The target is a ParE-like toxin domain-containing protein.

Target sequence: MKLVAIDRNLKAQKNAQDRIIKKGKELLKAFLRKEVYPKKLRDGYGYKMDINLDWRLFSEDLKVWLIVEHHAYNKLCGVKGTHK

Starting antibody Fv, numbered sequentially along each chain: VH: EVQLVESGGGLVQPKGSLKLSCAASGFTFSDYRMNWVRQAPGKGLEWVARIAIEFLNYATYYADSVKDRFTISRDDSQSMLYLQMNNLKTEDTAMYYCVRGPEIGDSDDDGAYFEYWGQGTLVTVSA VL: DIQMTQSTSSLSASLGDRVTISCRASQDIKKYLNWYQQKPDGTVKVLIYYASKLLSGVPSRFSGSGSGTDYSLTISNLEQEDIATYFCQQSDDSPSTFGGGTKLEIK

All structures and binding outcomes here came from computer prediction, and none was measured in an experiment.

The first mutant was light L55Y, in CDR-L2, where the leucine had no consistent contact with the target. It came out far behind the starting design in the prediction. The complex could not be modelled with confidence, and the contacts did not explain why.

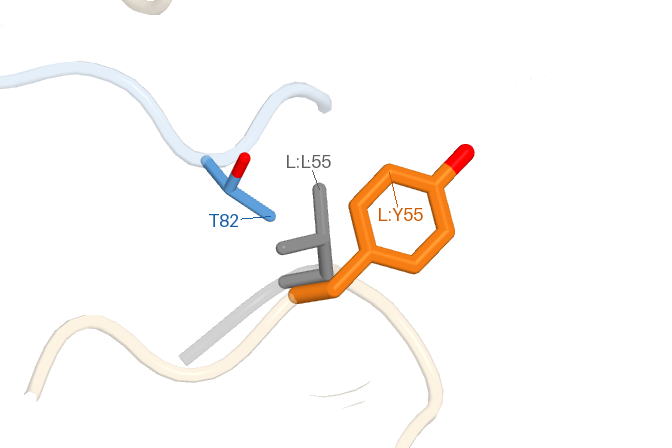
Light L55Y is overlaid on the earlier pose near target T82, with the old side chain gray, the new one orange and target residues blue. These views use one predicted model apiece and draw its polar contacts as dashes; the text follows the consensus of the predictions, so the two can differ.

Next came heavy R33L/F55M. In CDR-H1, R33 lay against target Y45 and hydrogen bonded to its backbone, while F55 in CDR-H2 rested on target L3, K11, V64, W65 and L66. The result was a large predicted loss. No reliable binding mode emerged. Leucine cannot make the arginine's side-chain hydrogen bond and methionine lacks a flat ring, so either mutation, or both, could have been responsible.

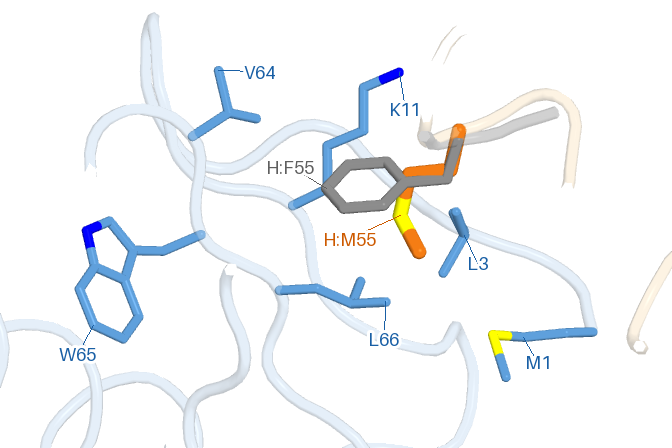
Heavy F55M is overlaid on the earlier pose among target L3, K11, V64, W65 and L66.

Light P95A/S96R altered CDR-L3, where P95 grazed target D43 and S96 made a backbone hydrogen bond to it. The prediction put this mutant far behind, with its placement on the target uncertain. An arginine near an aspartate looks attractive, but it may have been too bulky here, or losing the proline may have loosened the loop. The two effects could not be separated.

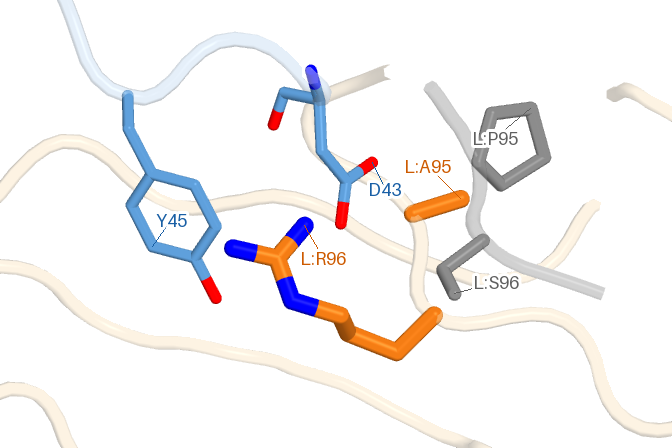
Light P95A/S96R is overlaid on the earlier pose beside target D43 and Y45.

Heavy P102R replaced a CDR-H3 proline that sat against target Y45. A large predicted loss followed, and the model found no convincing way to dock the mutant. Proline offers a compact nonpolar surface to an aromatic ring and also restrains the backbone. A long, charged arginine probably served neither purpose.

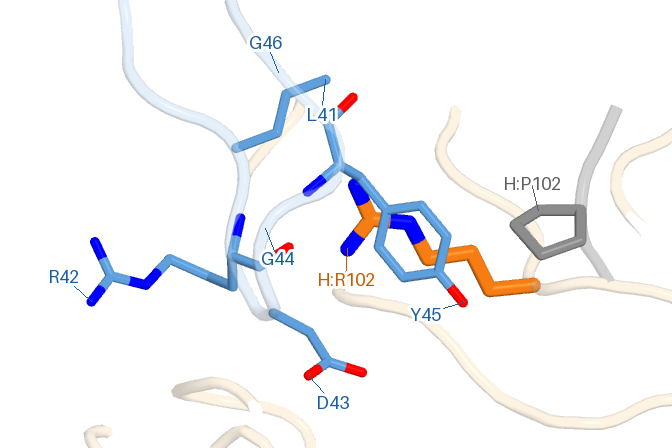
Heavy P102R is overlaid on the earlier pose next to the target stretch from L41 to G46.

Heavy R50F changed a CDR-H2 arginine that also leaned on target Y45. This mutant came out far behind in the prediction and had no dependable docked structure. Although phenylalanine can stack on tyrosine, the site may have needed the arginine's flexibility or its charge, with the acidic target D43 nearby.

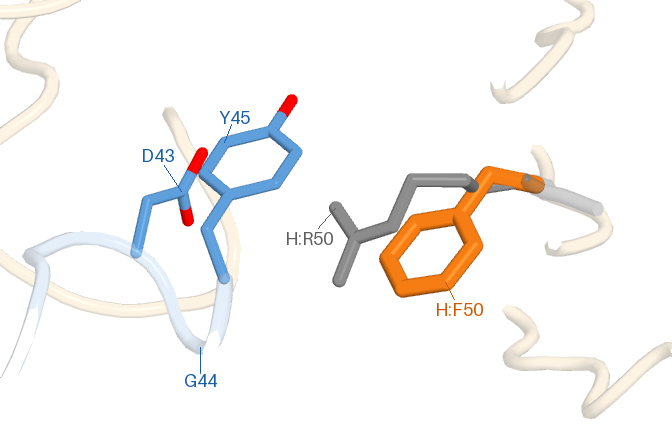
Heavy R50F is overlaid on the earlier pose by target D43, G44 and Y45.

Light K53R exchanged a CDR-L2 lysine that had no lasting contact with the target. The prediction was essentially unchanged, and the mutation was not kept. The arginine only brushed target L76, while heavy R33 lost its hydrogen bond to the backbone of target Y45. Keeping the same charge at the rim of the interface apparently mattered little.

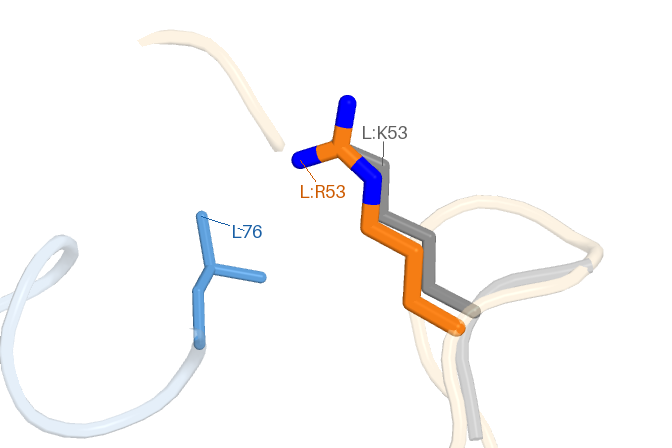
Light K53R is shown with target L76.

Light Y49F removed the hydroxyl from a framework tyrosine that made no regular contact with the target. It came out level with the starting design in the prediction and was set aside. The phenylalanine just reached target K75, which suggested that little was lost with the hydroxyl and little gained without it.

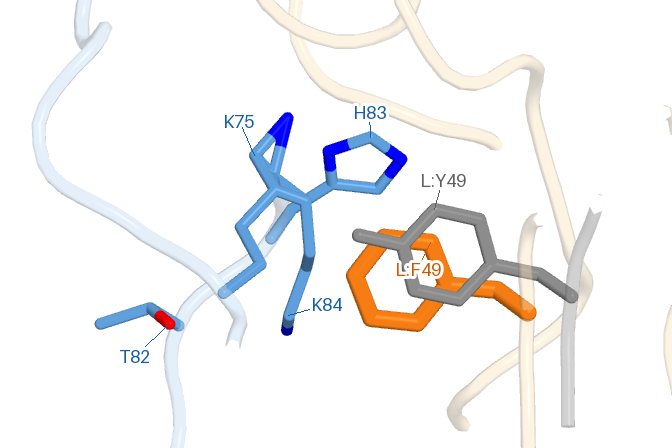
Light Y49F is shown near target K75, T82, H83 and K84.

Heavy Y113S shortened a CDR-H3 residue that had no persistent target contact. This was a predicted loss, and the mutant's position on the target became unclear. No direct contact accounted for it, though the tyrosine may have supported the long loop or its packing against the light chain.

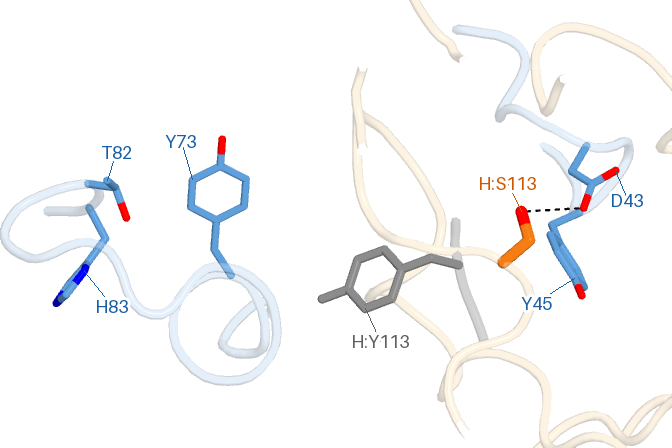
Heavy Y113S is shown with target D43, Y45, Y73, T82 and H83.

Heavy L56E put an acid in CDR-H2, where the leucine lay against target F58 and E60. The prediction showed neither gain nor loss, so the starting design remained the current lead. The glutamate still touched target E60, bringing like charges together. Meanwhile, heavy R50 gained a salt bridge to target D43 and a hydrogen bond to target Y45, and heavy F55 reached target F58. These additions may have offset the repulsion.

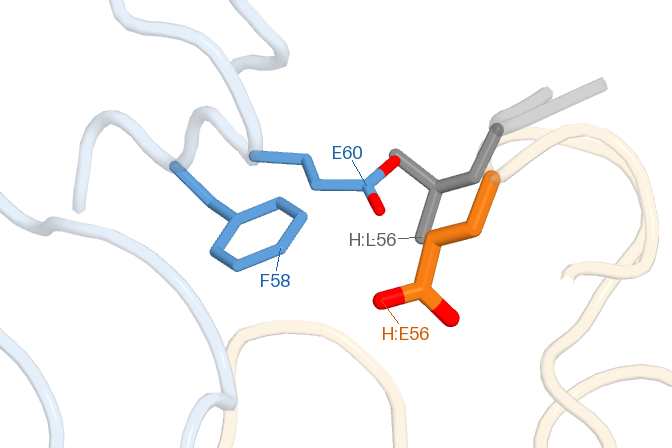
Heavy L56E is shown beside target F58 and E60.

Heavy F55Y added a hydroxyl to the ring that rested on target L3, K11, V64, W65 and L66. It came out ahead in the prediction and became the current lead. The tyrosine packed against target L3 and L66 and hydrogen bonded to the L3 backbone, and the neighbouring heavy L56 now touched target L66 as well. The likely advantage was a ring that still covered nonpolar surface while also pairing with an exposed backbone group.

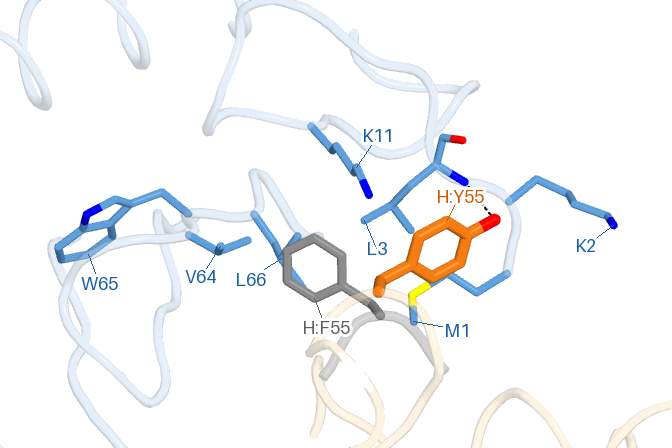
Heavy F55Y is shown among target M1, L3, K11, V64, W65 and L66.

On that background, heavy A112L enlarged a CDR-H3 alanine that touched target Y45. The mutant fell behind the current lead in the prediction. The leucine kept the contact with target Y45 and added one with target R42, so touching more of the target was not enough. It probably crowded a spot where a methyl group already fitted.

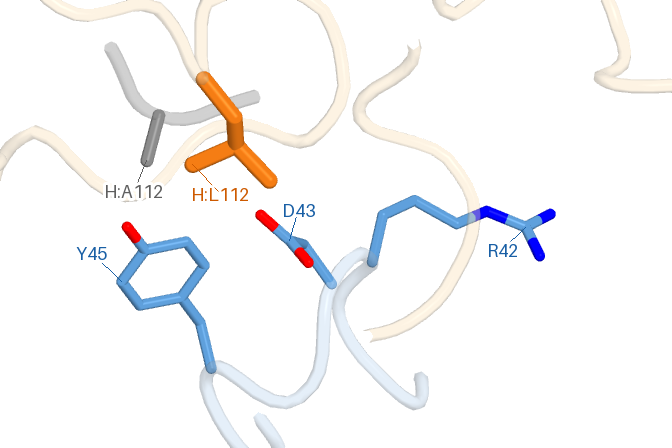
Heavy A112L is shown against target R42, D43 and Y45.

Heavy L56W replaced the leucine that by then contacted target F58, E60 and L66. This brought a predicted gain, and heavy F55Y/L56W took over as the current lead. The tryptophan spread across target F58, S59, E60, D61, V64 and L66 and hydrogen bonded to the V64 backbone.

The binding pose shifted too. Heavy Y55 left target L3, packed against target V64 and hydrogen bonded to the backbones of target K11 and W65, while heavy Y61 lost its hydrogen bond to target E60. The broad indole, with its NH donor, seemed to suit this partly nonpolar, partly polar patch better than leucine or glutamate had.

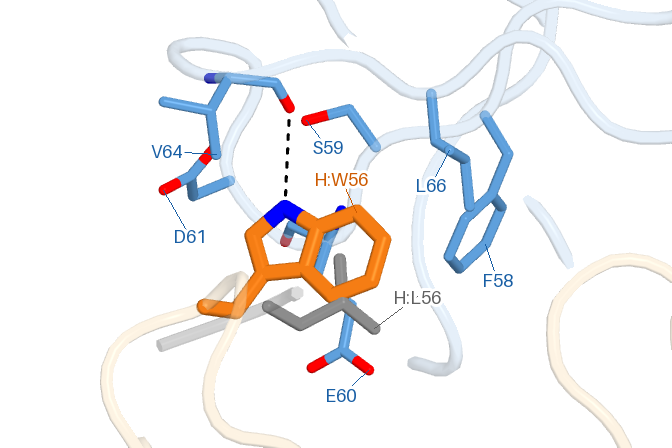
Heavy L56W is shown with target F58, S59, E60, D61, V64 and L66.

Heavy Y55L/W56L turned both aromatics into leucines. Y55 had been engaging target K11, V64, W65 and L66, and W56 the adjoining patch around target F58 and V64, each with hydrogen bonding to the target backbone. The predicted loss was large.

In a shifted pose, heavy L55 touched target M1, L3 and L76, and heavy L56 touched target F58, E60 and L76. Heavy D31 lost its hold on target M1, and heavy G105 its backbone hydrogen bond to target R56. Hydrogen bonds gained from heavy Y61 to target E60 and from light S91 to target D43 did not compensate. Hydrophobicity alone was apparently insufficient, although the cost could not be divided between the two mutations.

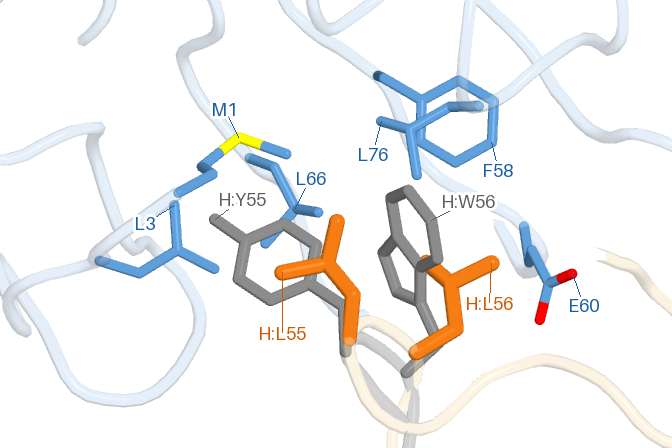
Heavy Y55L/W56L is shown with the earlier binder overlaid on the new pose, near target M1, L3, F58, E60, L66 and L76.

Light Y49F/K53R combined two mutations previously tried singly, at positions that still had no steady contact with the target. The pair came out ahead in the prediction and joined the current lead. Light F49 and R53 both packed against target Y73, although R53 also sat near the like charge of target K75. A phenyl ring and a flat guanidinium group are both good partners for a tyrosine ring, which may explain the gain. Each mutation had been neutral in the starting design, so the benefit could have depended on their pairing, on the altered heavy chain, or on both.

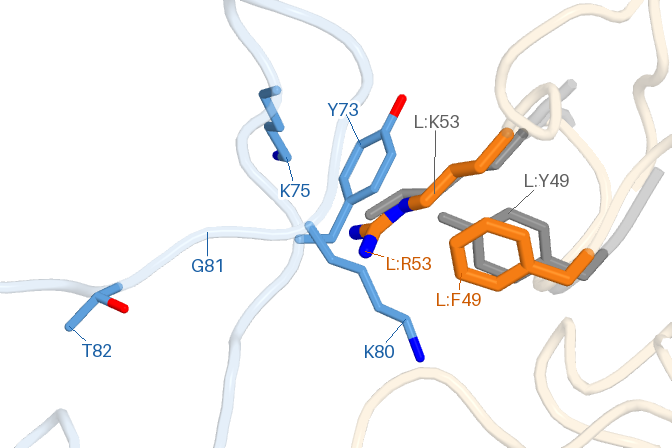
Light Y49F/K53R is shown near target Y73, K75, K80, G81 and T82.

Heavy R33K swapped an arginine that, in the current lead, lay against target Y45 and formed a salt bridge with target E60. Lysine came out far behind in the prediction, with no trustworthy model of the complex. Since the charge was conserved, the arginine's reach and flat, hydrogen bonding tip were probably what counted. This was consistent with the earlier predicted loss from the mutant containing heavy R33L.

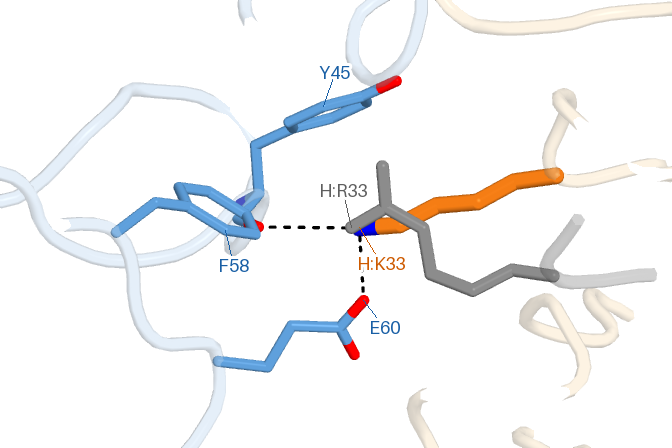
Heavy R33K is shown with target Y45, F58 and E60.

Heavy I53L/Y55F changed two CDR-H2 residues. I53 had no stable target contact, while Y55 packed against target K11, V64, W65 and L66 and hydrogen bonded to the K11 and W65 backbones. The outcome was a large predicted loss. Heavy L53 likewise made no steady contact, and F55 kept the packing but lost the hydrogen bonds. That fitted the earlier preference for tyrosine, though I53L may also have disturbed the loop.

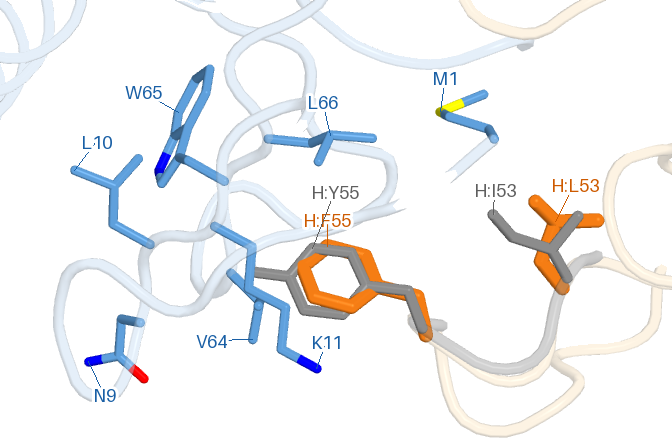
Heavy I53L/Y55F is shown near target N9, L10, K11, V64, W65 and L66.

The best design overall carried heavy F55Y/L56W and light Y49F/K53R. It came out far ahead of the starting design in the prediction, with moderate confidence in the modelled interface.

Its sequence was: VH: EVQLVESGGGLVQPKGSLKLSCAASGFTFSDYRMNWVRQAPGKGLEWVARIAIEYWNYATYYADSVKDRFTISRDDSQSMLYLQMNNLKTEDTAMYYCVRGPEIGDSDDDGAYFEYWGQGTLVTVSA VL: DIQMTQSTSSLSASLGDRVTISCRASQDIKKYLNWYQQKPDGTVKVLIFYASRLLSGVPSRFSGSGSGTDYSLTISNLEQEDIATYFCQQSDDSPSTFGGGTKLEIK

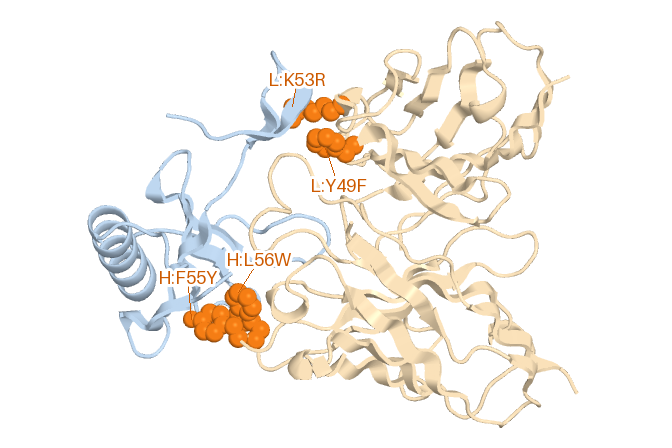
The whole final complex is shown with the target pale blue, the binder pale orange and the side chains that differ from the start as orange spheres.

For this target, the predictions favored large aromatics able to donate hydrogen bonds in CDR-H2: tyrosine at heavy 55 for target K11, V64, W65 and L66, and tryptophan at heavy 56 for the patch around target F58 and V64. Around target Y45, they favored arginines at heavy 33 and 50, the former also reaching target E60, with compact residues at heavy P102 and A112. Light F49 and R53 together added packing against target Y73.

The modelled interface also paired heavy D106, D108 and D109 with the basic target residues K39, K48, R56 and K80, and light D92 with target R42 and D43. These acids were never mutated, so their importance was inferred from contacts alone.

The predictions argued against added bulk beside target Y45, replacing the arginines there even with a lysine at heavy 33, trading the CDR-H2 aromatic pair for leucines, and remodelling light P95 and S96 together. They also favored keeping light L55 and heavy Y113, where mutations brought predicted losses even though neither residue had a steady contact with the target.